A binder for this DNA methylase faces a chemically mixed site. Greasy methionine, aromatic and branched side chains lie among serines, asparagines and exposed backbone, so covering the nonpolar surface risks burying polar groups without hydrogen-bond partners.

Target sequence: MEPKFECAVQCISVSTDSFTNQSVYEIYLIDGGYFATDNQQNQIGVFRSMNGWDRFLTNNGQTVFKEVTK

The starting binder is a nanobody: EVQLVESGGGLVRAGGSLRLSCAASLRTSGIIIIEMGWFRQDPGKEREFVAAIDRPIGFTSYPDSVKGRFTISKDNARNAVYLQMNNLKPEDTAVYYCAVASYDRRRGEPSRYWGQGTQVTVSS

Predicted structure:
Amino acid sequence: MEPKFECAVQCISVSTDSFTNQSVYEIYLIDGGYFATDNQQNQIGVFRSMNGWDRFLTNNGQTVFKEVTK
Amino acid sequence: EVQLVESGGGLVRAGGSLRLSCAASLRTSGIIIIEMGWFRQDPGKEREFVAAIDRPIGFTSYPDSVKGRFTISKDNARNAVYLQMNNLKPEDTAVYYCAVASYDRRRGEPSRYWGQGTQVTVSS
């Protein structure tokens, strides 16, 4: 089980202890699930928006990310 | 689990408007609705994404084929989502499905739910 880097994302929702508004985070695919590493270095489950494009949302429904285009 | 009730489909002439509605009912505790949206499907084809809106900040997304003509909105208190479809074209004819992305805290996993679909027919 090795994490695969998926993309970099920016938090576009209100800051929480885990994720700060406008900060950039990395999304990893780990054995069929997407995860973000939060401010405390915890792996937080996320899922890709139903649009299938450039958005992820945390499983607790509090944080929205937008993919950072290079 | 989540039950979806759709309404608002019908027959309309090209250039006309329709407004679709979808309300979600949560049958068990521990389910969080995260994102709601609409897909559409022609016979023999895969479902096509039409619109989505997230619950936390109301961020919307649309494919180019409907952008500027369709508007999605939400009512978080009612767990409802709406699709205003303006300037309809014959190619918009399809069955429209409400979709909900949710997280079940008891199972620890995401789930996706679909409505049964509502027919939209646009005559030329």

Residues are numbered sequentially along each chain, not by an antibody scheme. Every structure here is computed, as is every judgment of whether binding rises, falls or holds; nothing is measured. Each design is compared with the working design, the best so far.

## Design 1: I33V and I34V

Both replacements shorten isoleucines in the binder's CDR1 loop. I33 has no steady contact, while I34 rests on target F47, L57 and G61. Predicted binding is essentially unchanged, and neither is kept. V34 reaches the same partners and V33 still reaches none, so the missing methyl groups appear dispensable.

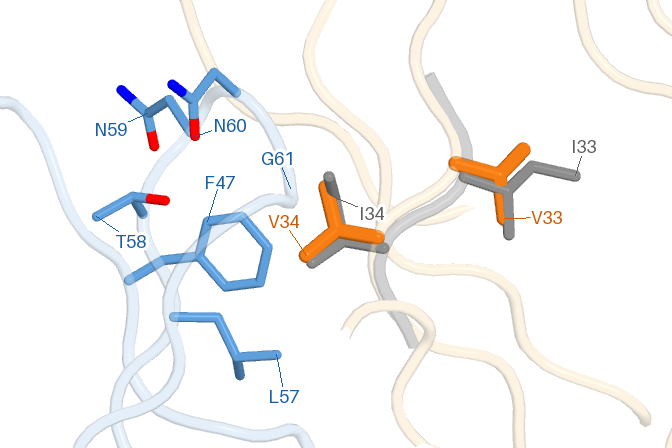
I34V and I33V near target F47, L57 and G61, with old side chains gray, new ones orange and target residues blue. Each close-up shows one of several predicted models, with close polar atoms joined by dashes; the text goes by what most predictions agree on, which may be fewer bonds.

## Design 2: D54E

D54, in the binder's CDR2, only grazes target L57 and V64. With glutamate, the design scores level with the working design and is set aside. The longer side chain packs on both and forms a salt bridge with target R55, but binder P56 and I57 each lose a contact, perhaps cancelling the gain.

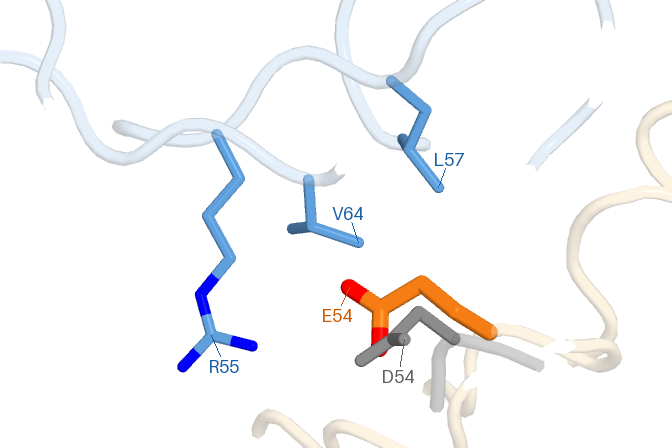
D54E beside target R55, L57 and V64.

## Design 3: S61G

The binder's CDR2 residue S61 lies against target N51 and hydrogen-bonds to it. Removing its side chain gives weaker predicted binding, so serine stays. Glycine loses N51 and merely brushes target R55, suggesting that this small polar contact matters.

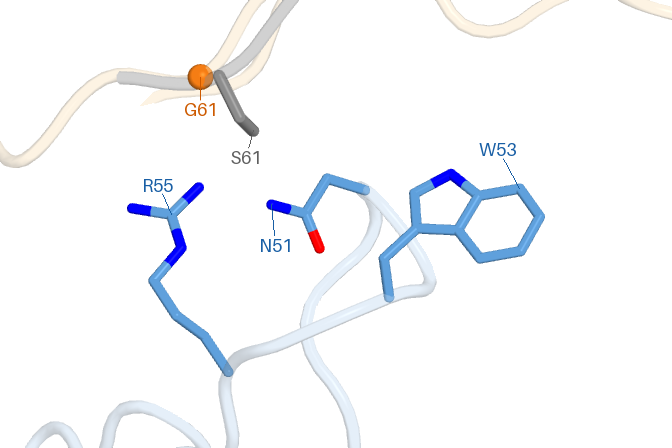
S61G with target N51, W53 and R55.

## Design 4: P56Y

Binder P56, also in CDR2, sits against target V64. The tyrosine version is expected to be a stronger binder and becomes the working design. Y56 lies on target G61, while binder F59 picks up V64. Glycine leaves backbone exposed, which may suit a flat ring; removing proline may also let the loop resettle.

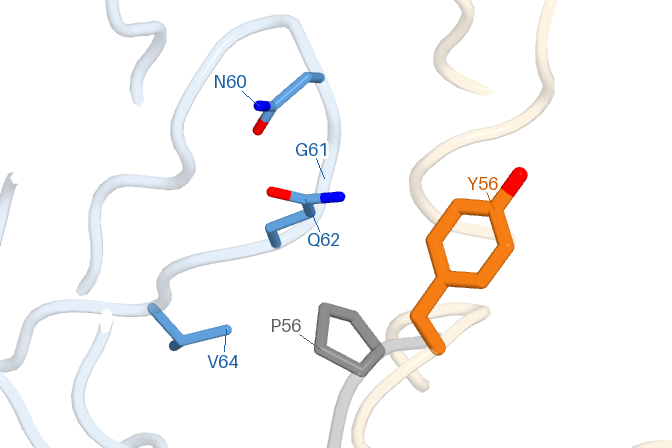
P56Y near target G61, Q62 and V64.

## Design 5: F59W

The binder's F59 now packs on target I12 and V64. Enlarging it to tryptophan scores below the working design, and phenylalanine is retained. W59 keeps I12 but loses V64, and binder S61 stops packing on target N51. The larger ring probably fits this patch less well.

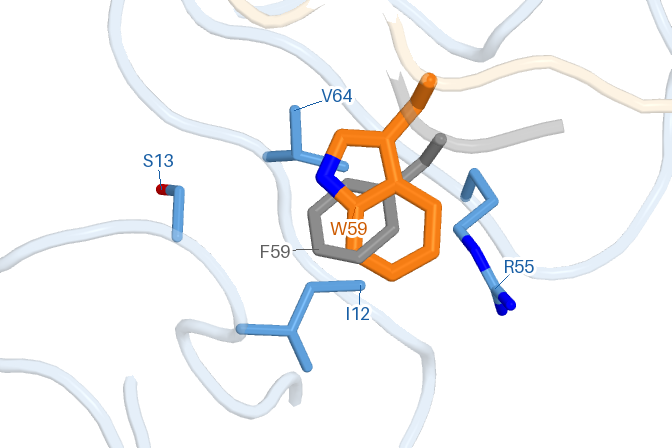
F59W among target I12, S13, R55 and V64.

## Design 6: T60Y

Binder T60 hydrogen-bonds to target R55 through its own backbone. Tyrosine leaves predicted binding about where it was and is not adopted. The bond survives, as is reasonable for an interaction that needs no particular side chain.

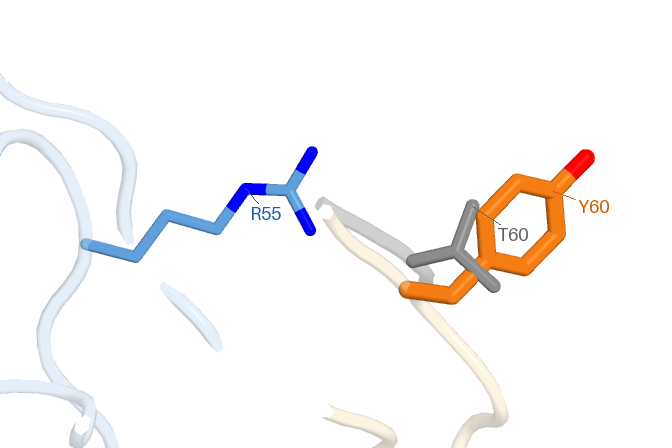
T60Y next to target R55.

## Design 7: I57E and A101I

In the binder, I57 of CDR2 touches target S13 and V64, and A101 of CDR3 touches target F47. Predicted binding is much stronger, and both replacements enter the working design. E57 keeps S13 and hydrogen-bonds to the backbone of target V14, while I101 spans target F47 and M50. A carboxylate suits an exposed backbone amide, and isoleucine suits a greasy surface, but their contributions cannot be separated here.

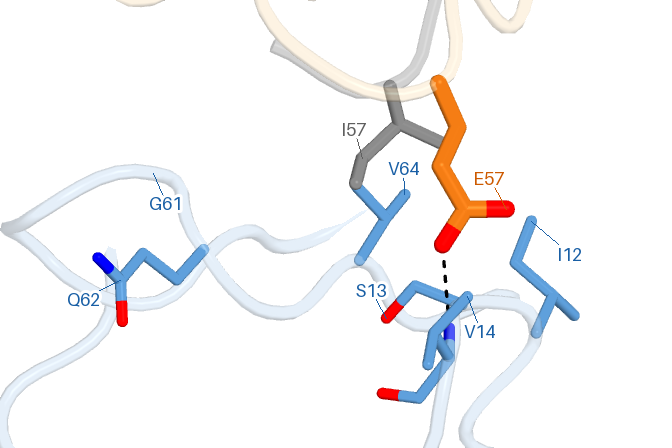
I57E near target S13, V14 and V64.

## Design 8: I34M and E109D

Binder I34 now contacts target F47, N60 and G61, while E109 in CDR3 just reaches target N59. This design is expected to be a far weaker binder and is dropped. M34 keeps those contacts and adds N59, whereas D109 has no steady partner. Flexible methionine may be costly to hold in place, but the contacts do not explain so large a decline or identify its source.

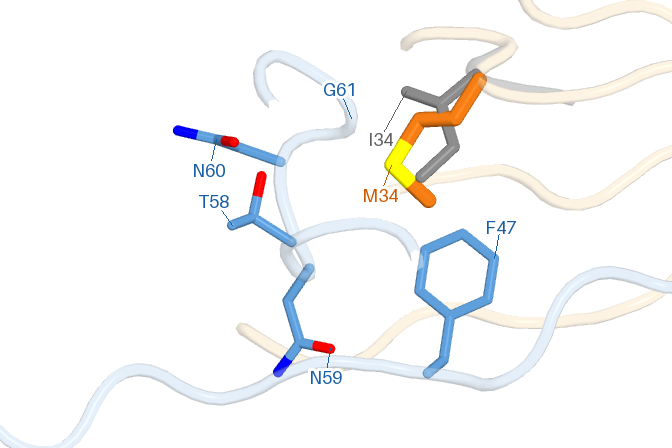
I34M with target F47, N59, N60 and G61.

## Design 9: G37M and E57V

The binder's G37, in CDR1, scarcely meets target M50, and E57 touches target S13 and bonds to the V14 backbone. The pair scores far below the working design and is discarded. V57 cannot make that bond. M37 packs on M50, but binder E35 loses its backbone bond to M50 and its packing on target S49 and M50. Crowding, the lost V14 bond, or both could be responsible.

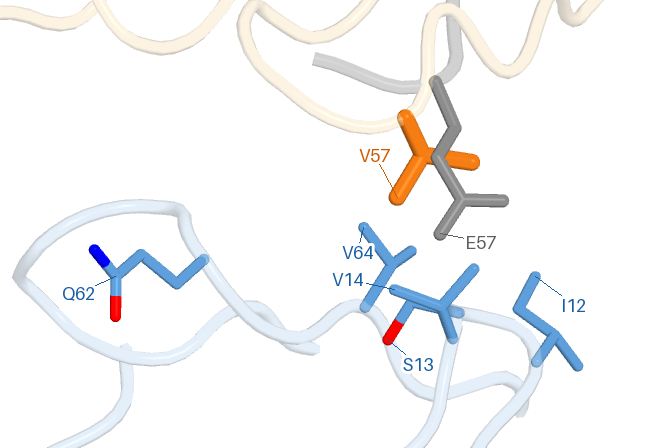
E57V near target S13, V14 and V64.

## Design 10: G108D

G108, in the binder's CDR3, makes a backbone hydrogen bond to target N59. Predicted binding holds steady with aspartate, and the working design stands. The bond persists, and the carboxylate finds no partner of its own.

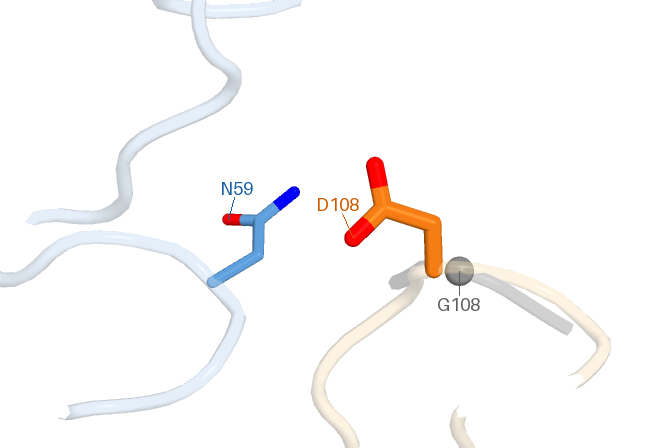
G108D beside target N59.

## Design 11: E35V

Binder E35, in CDR1, packs on target S49 and M50 and hydrogen-bonds to S49 and the M50 backbone. With valine, predicted binding is far weaker, so glutamate remains. No reliable bound arrangement emerges. Valine's side chain cannot accept hydrogen bonds, which suggests that those made by E35 help anchor the interface.

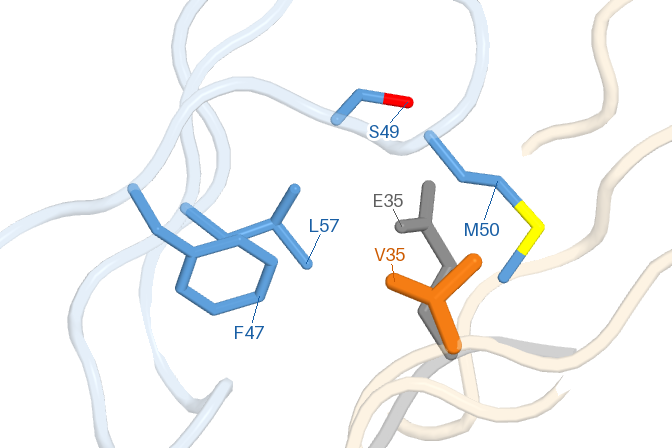
E35V laid onto the earlier design's pose, with target F47, S49, M50 and L57.

## Design 12: I101W

Binder I101 covers target F47 and M50. Tryptophan here is expected to make a weaker binder and is not kept. It touches the same residues, but binder Y56, Y103 and G108 lose contacts with target Q62, N60 and N59, respectively. Its bulk may push the surrounding loops out of place.

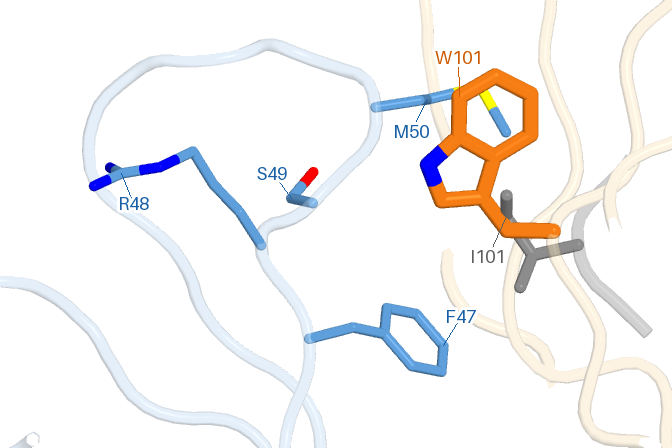
I101W against target F47 and M50.

## Design 13: G37I

This replacement changes only binder G37, which lies just within reach of target M50. It scores far below the working design and is abandoned. The model finds no dependable way for the proteins to meet. Together with design 9, this suggests that M50 needs the space glycine leaves open.

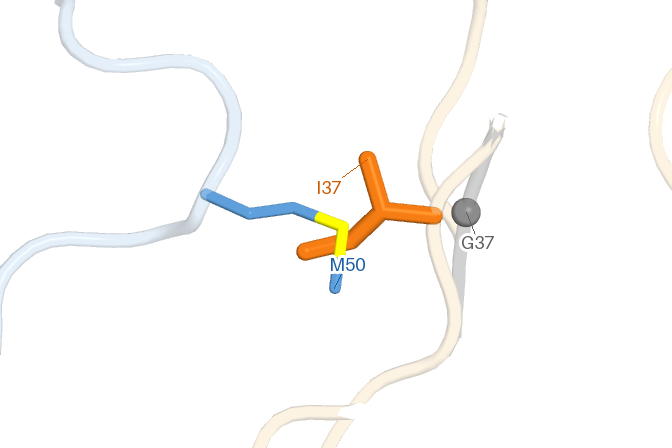
G37I laid onto the earlier design's pose, beside target M50.

## Design 14: Y103A

The binder's CDR3 residue Y103 rests on target N59 and N60. Cutting it back to alanine makes little difference to predicted binding, and tyrosine stays. A103 only skims N59, so the ring's contacts with this polar loop apparently contribute little.

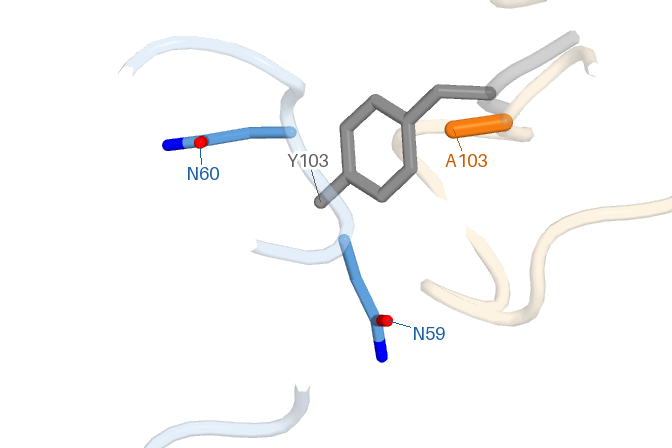
Y103A near target N59 and N60.

## Design 15: E35D and Y56F

One replacement shortens binder E35, which bonds to target S49 and M50; the other removes the hydroxyl from binder Y56, which lies on target G61 and Q62. Predicted binding is much weaker, and neither is carried forward. D35 keeps its hydrogen bonds but stops packing on S49, while F56 keeps its partners. The shorter acid may pull the interface out of register, though the lost hydroxyl could also matter.

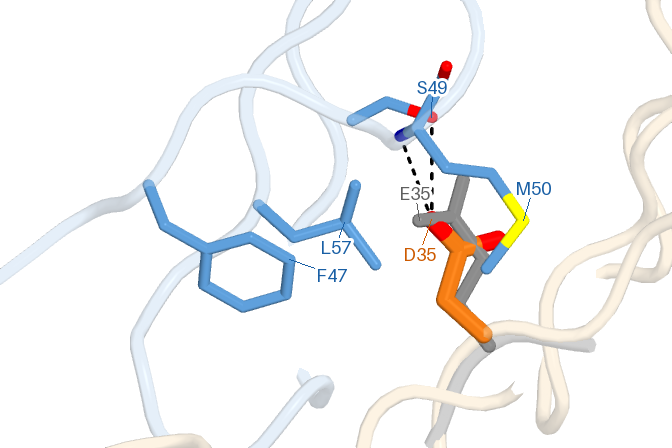
E35D with target F47, S49, M50 and L57.

## Design 16: I32F and F59M

Binder I32, in CDR1, lightly touches target N60, and binder F59 now covers target I12, S13 and V64. The combination scores below the working design and is left behind. F32 has no steady contact, and M59 loses S13. As in design 5, phenylalanine may fit position 59 better, but I32F could share the cost.

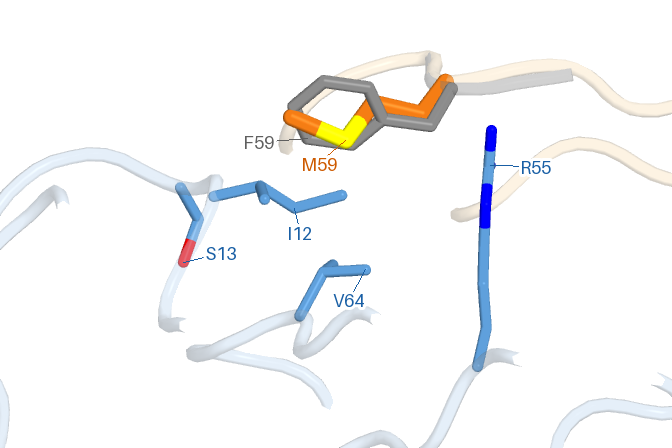
F59M among target I12, S13 and V64.

## Design 17: I34P

Binder I34 still contacts target F47, N60 and G61. With proline, the design is expected to be a stronger binder and becomes the working design. P34 keeps only F47, but binder E35 gains packing on target F47 and L57, and binder I32 settles on N60. Since valine seemed neutral and methionine was part of a decline, proline may help by restraining the backbone beside E35.

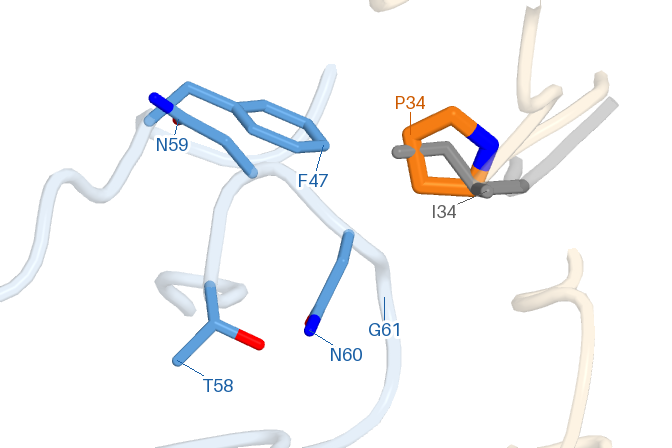
I34P near target F47, N60 and G61.

## The resulting design

The best design overall carries I34P, P56Y, I57E and A101I. Its modelled interface is confident, and its predicted binding is far stronger than at the start.

Final sequence: EVQLVESGGGLVRAGGSLRLSCAASLRTSGIIIPEMGWFRQDPGKEREFVAAIDRYEGFTSYPDSVKGRFTISKDNARNAVYLQMNNLKPEDTAVYYCAVISYDRRRGEPSRYWGQGTQVTVSS

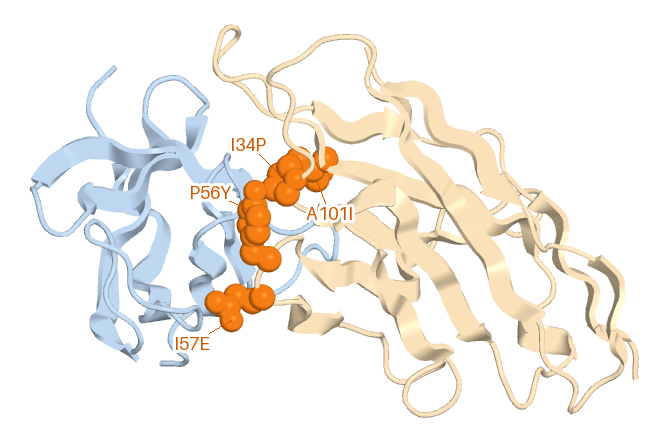
The final complex, with the target pale blue, the binder pale orange and side chains that differ from the start as orange spheres.

## What this target wants

The predictions favor enclosing target M50 while satisfying the polar groups beside it. Binder F39, F49, A52, A99, I101 and R112 surround the methionine, glycine at 37 leaves it room, and glutamate at 35 bonds to its backbone and to target S49. Against target F47, they favor proline at binder position 34 and a mid-sized hydrophobic residue at 101.

Along CDR2, the favored pattern is tyrosine at 56 over target G61 and Q62, phenylalanine at 59 over target I12 and V64, and serine at 61 for target N51. Glutamate at 57 reaches the target's V14 backbone, although its benefit is seen only together with I101.

Binder positions 33, 54, 60, 103 and 108 tolerate the replacements tried. The predictions argue against bulk at 37, tryptophan at 59 or 101, and removing the hydrogen-bonding side chains at 35 or 61.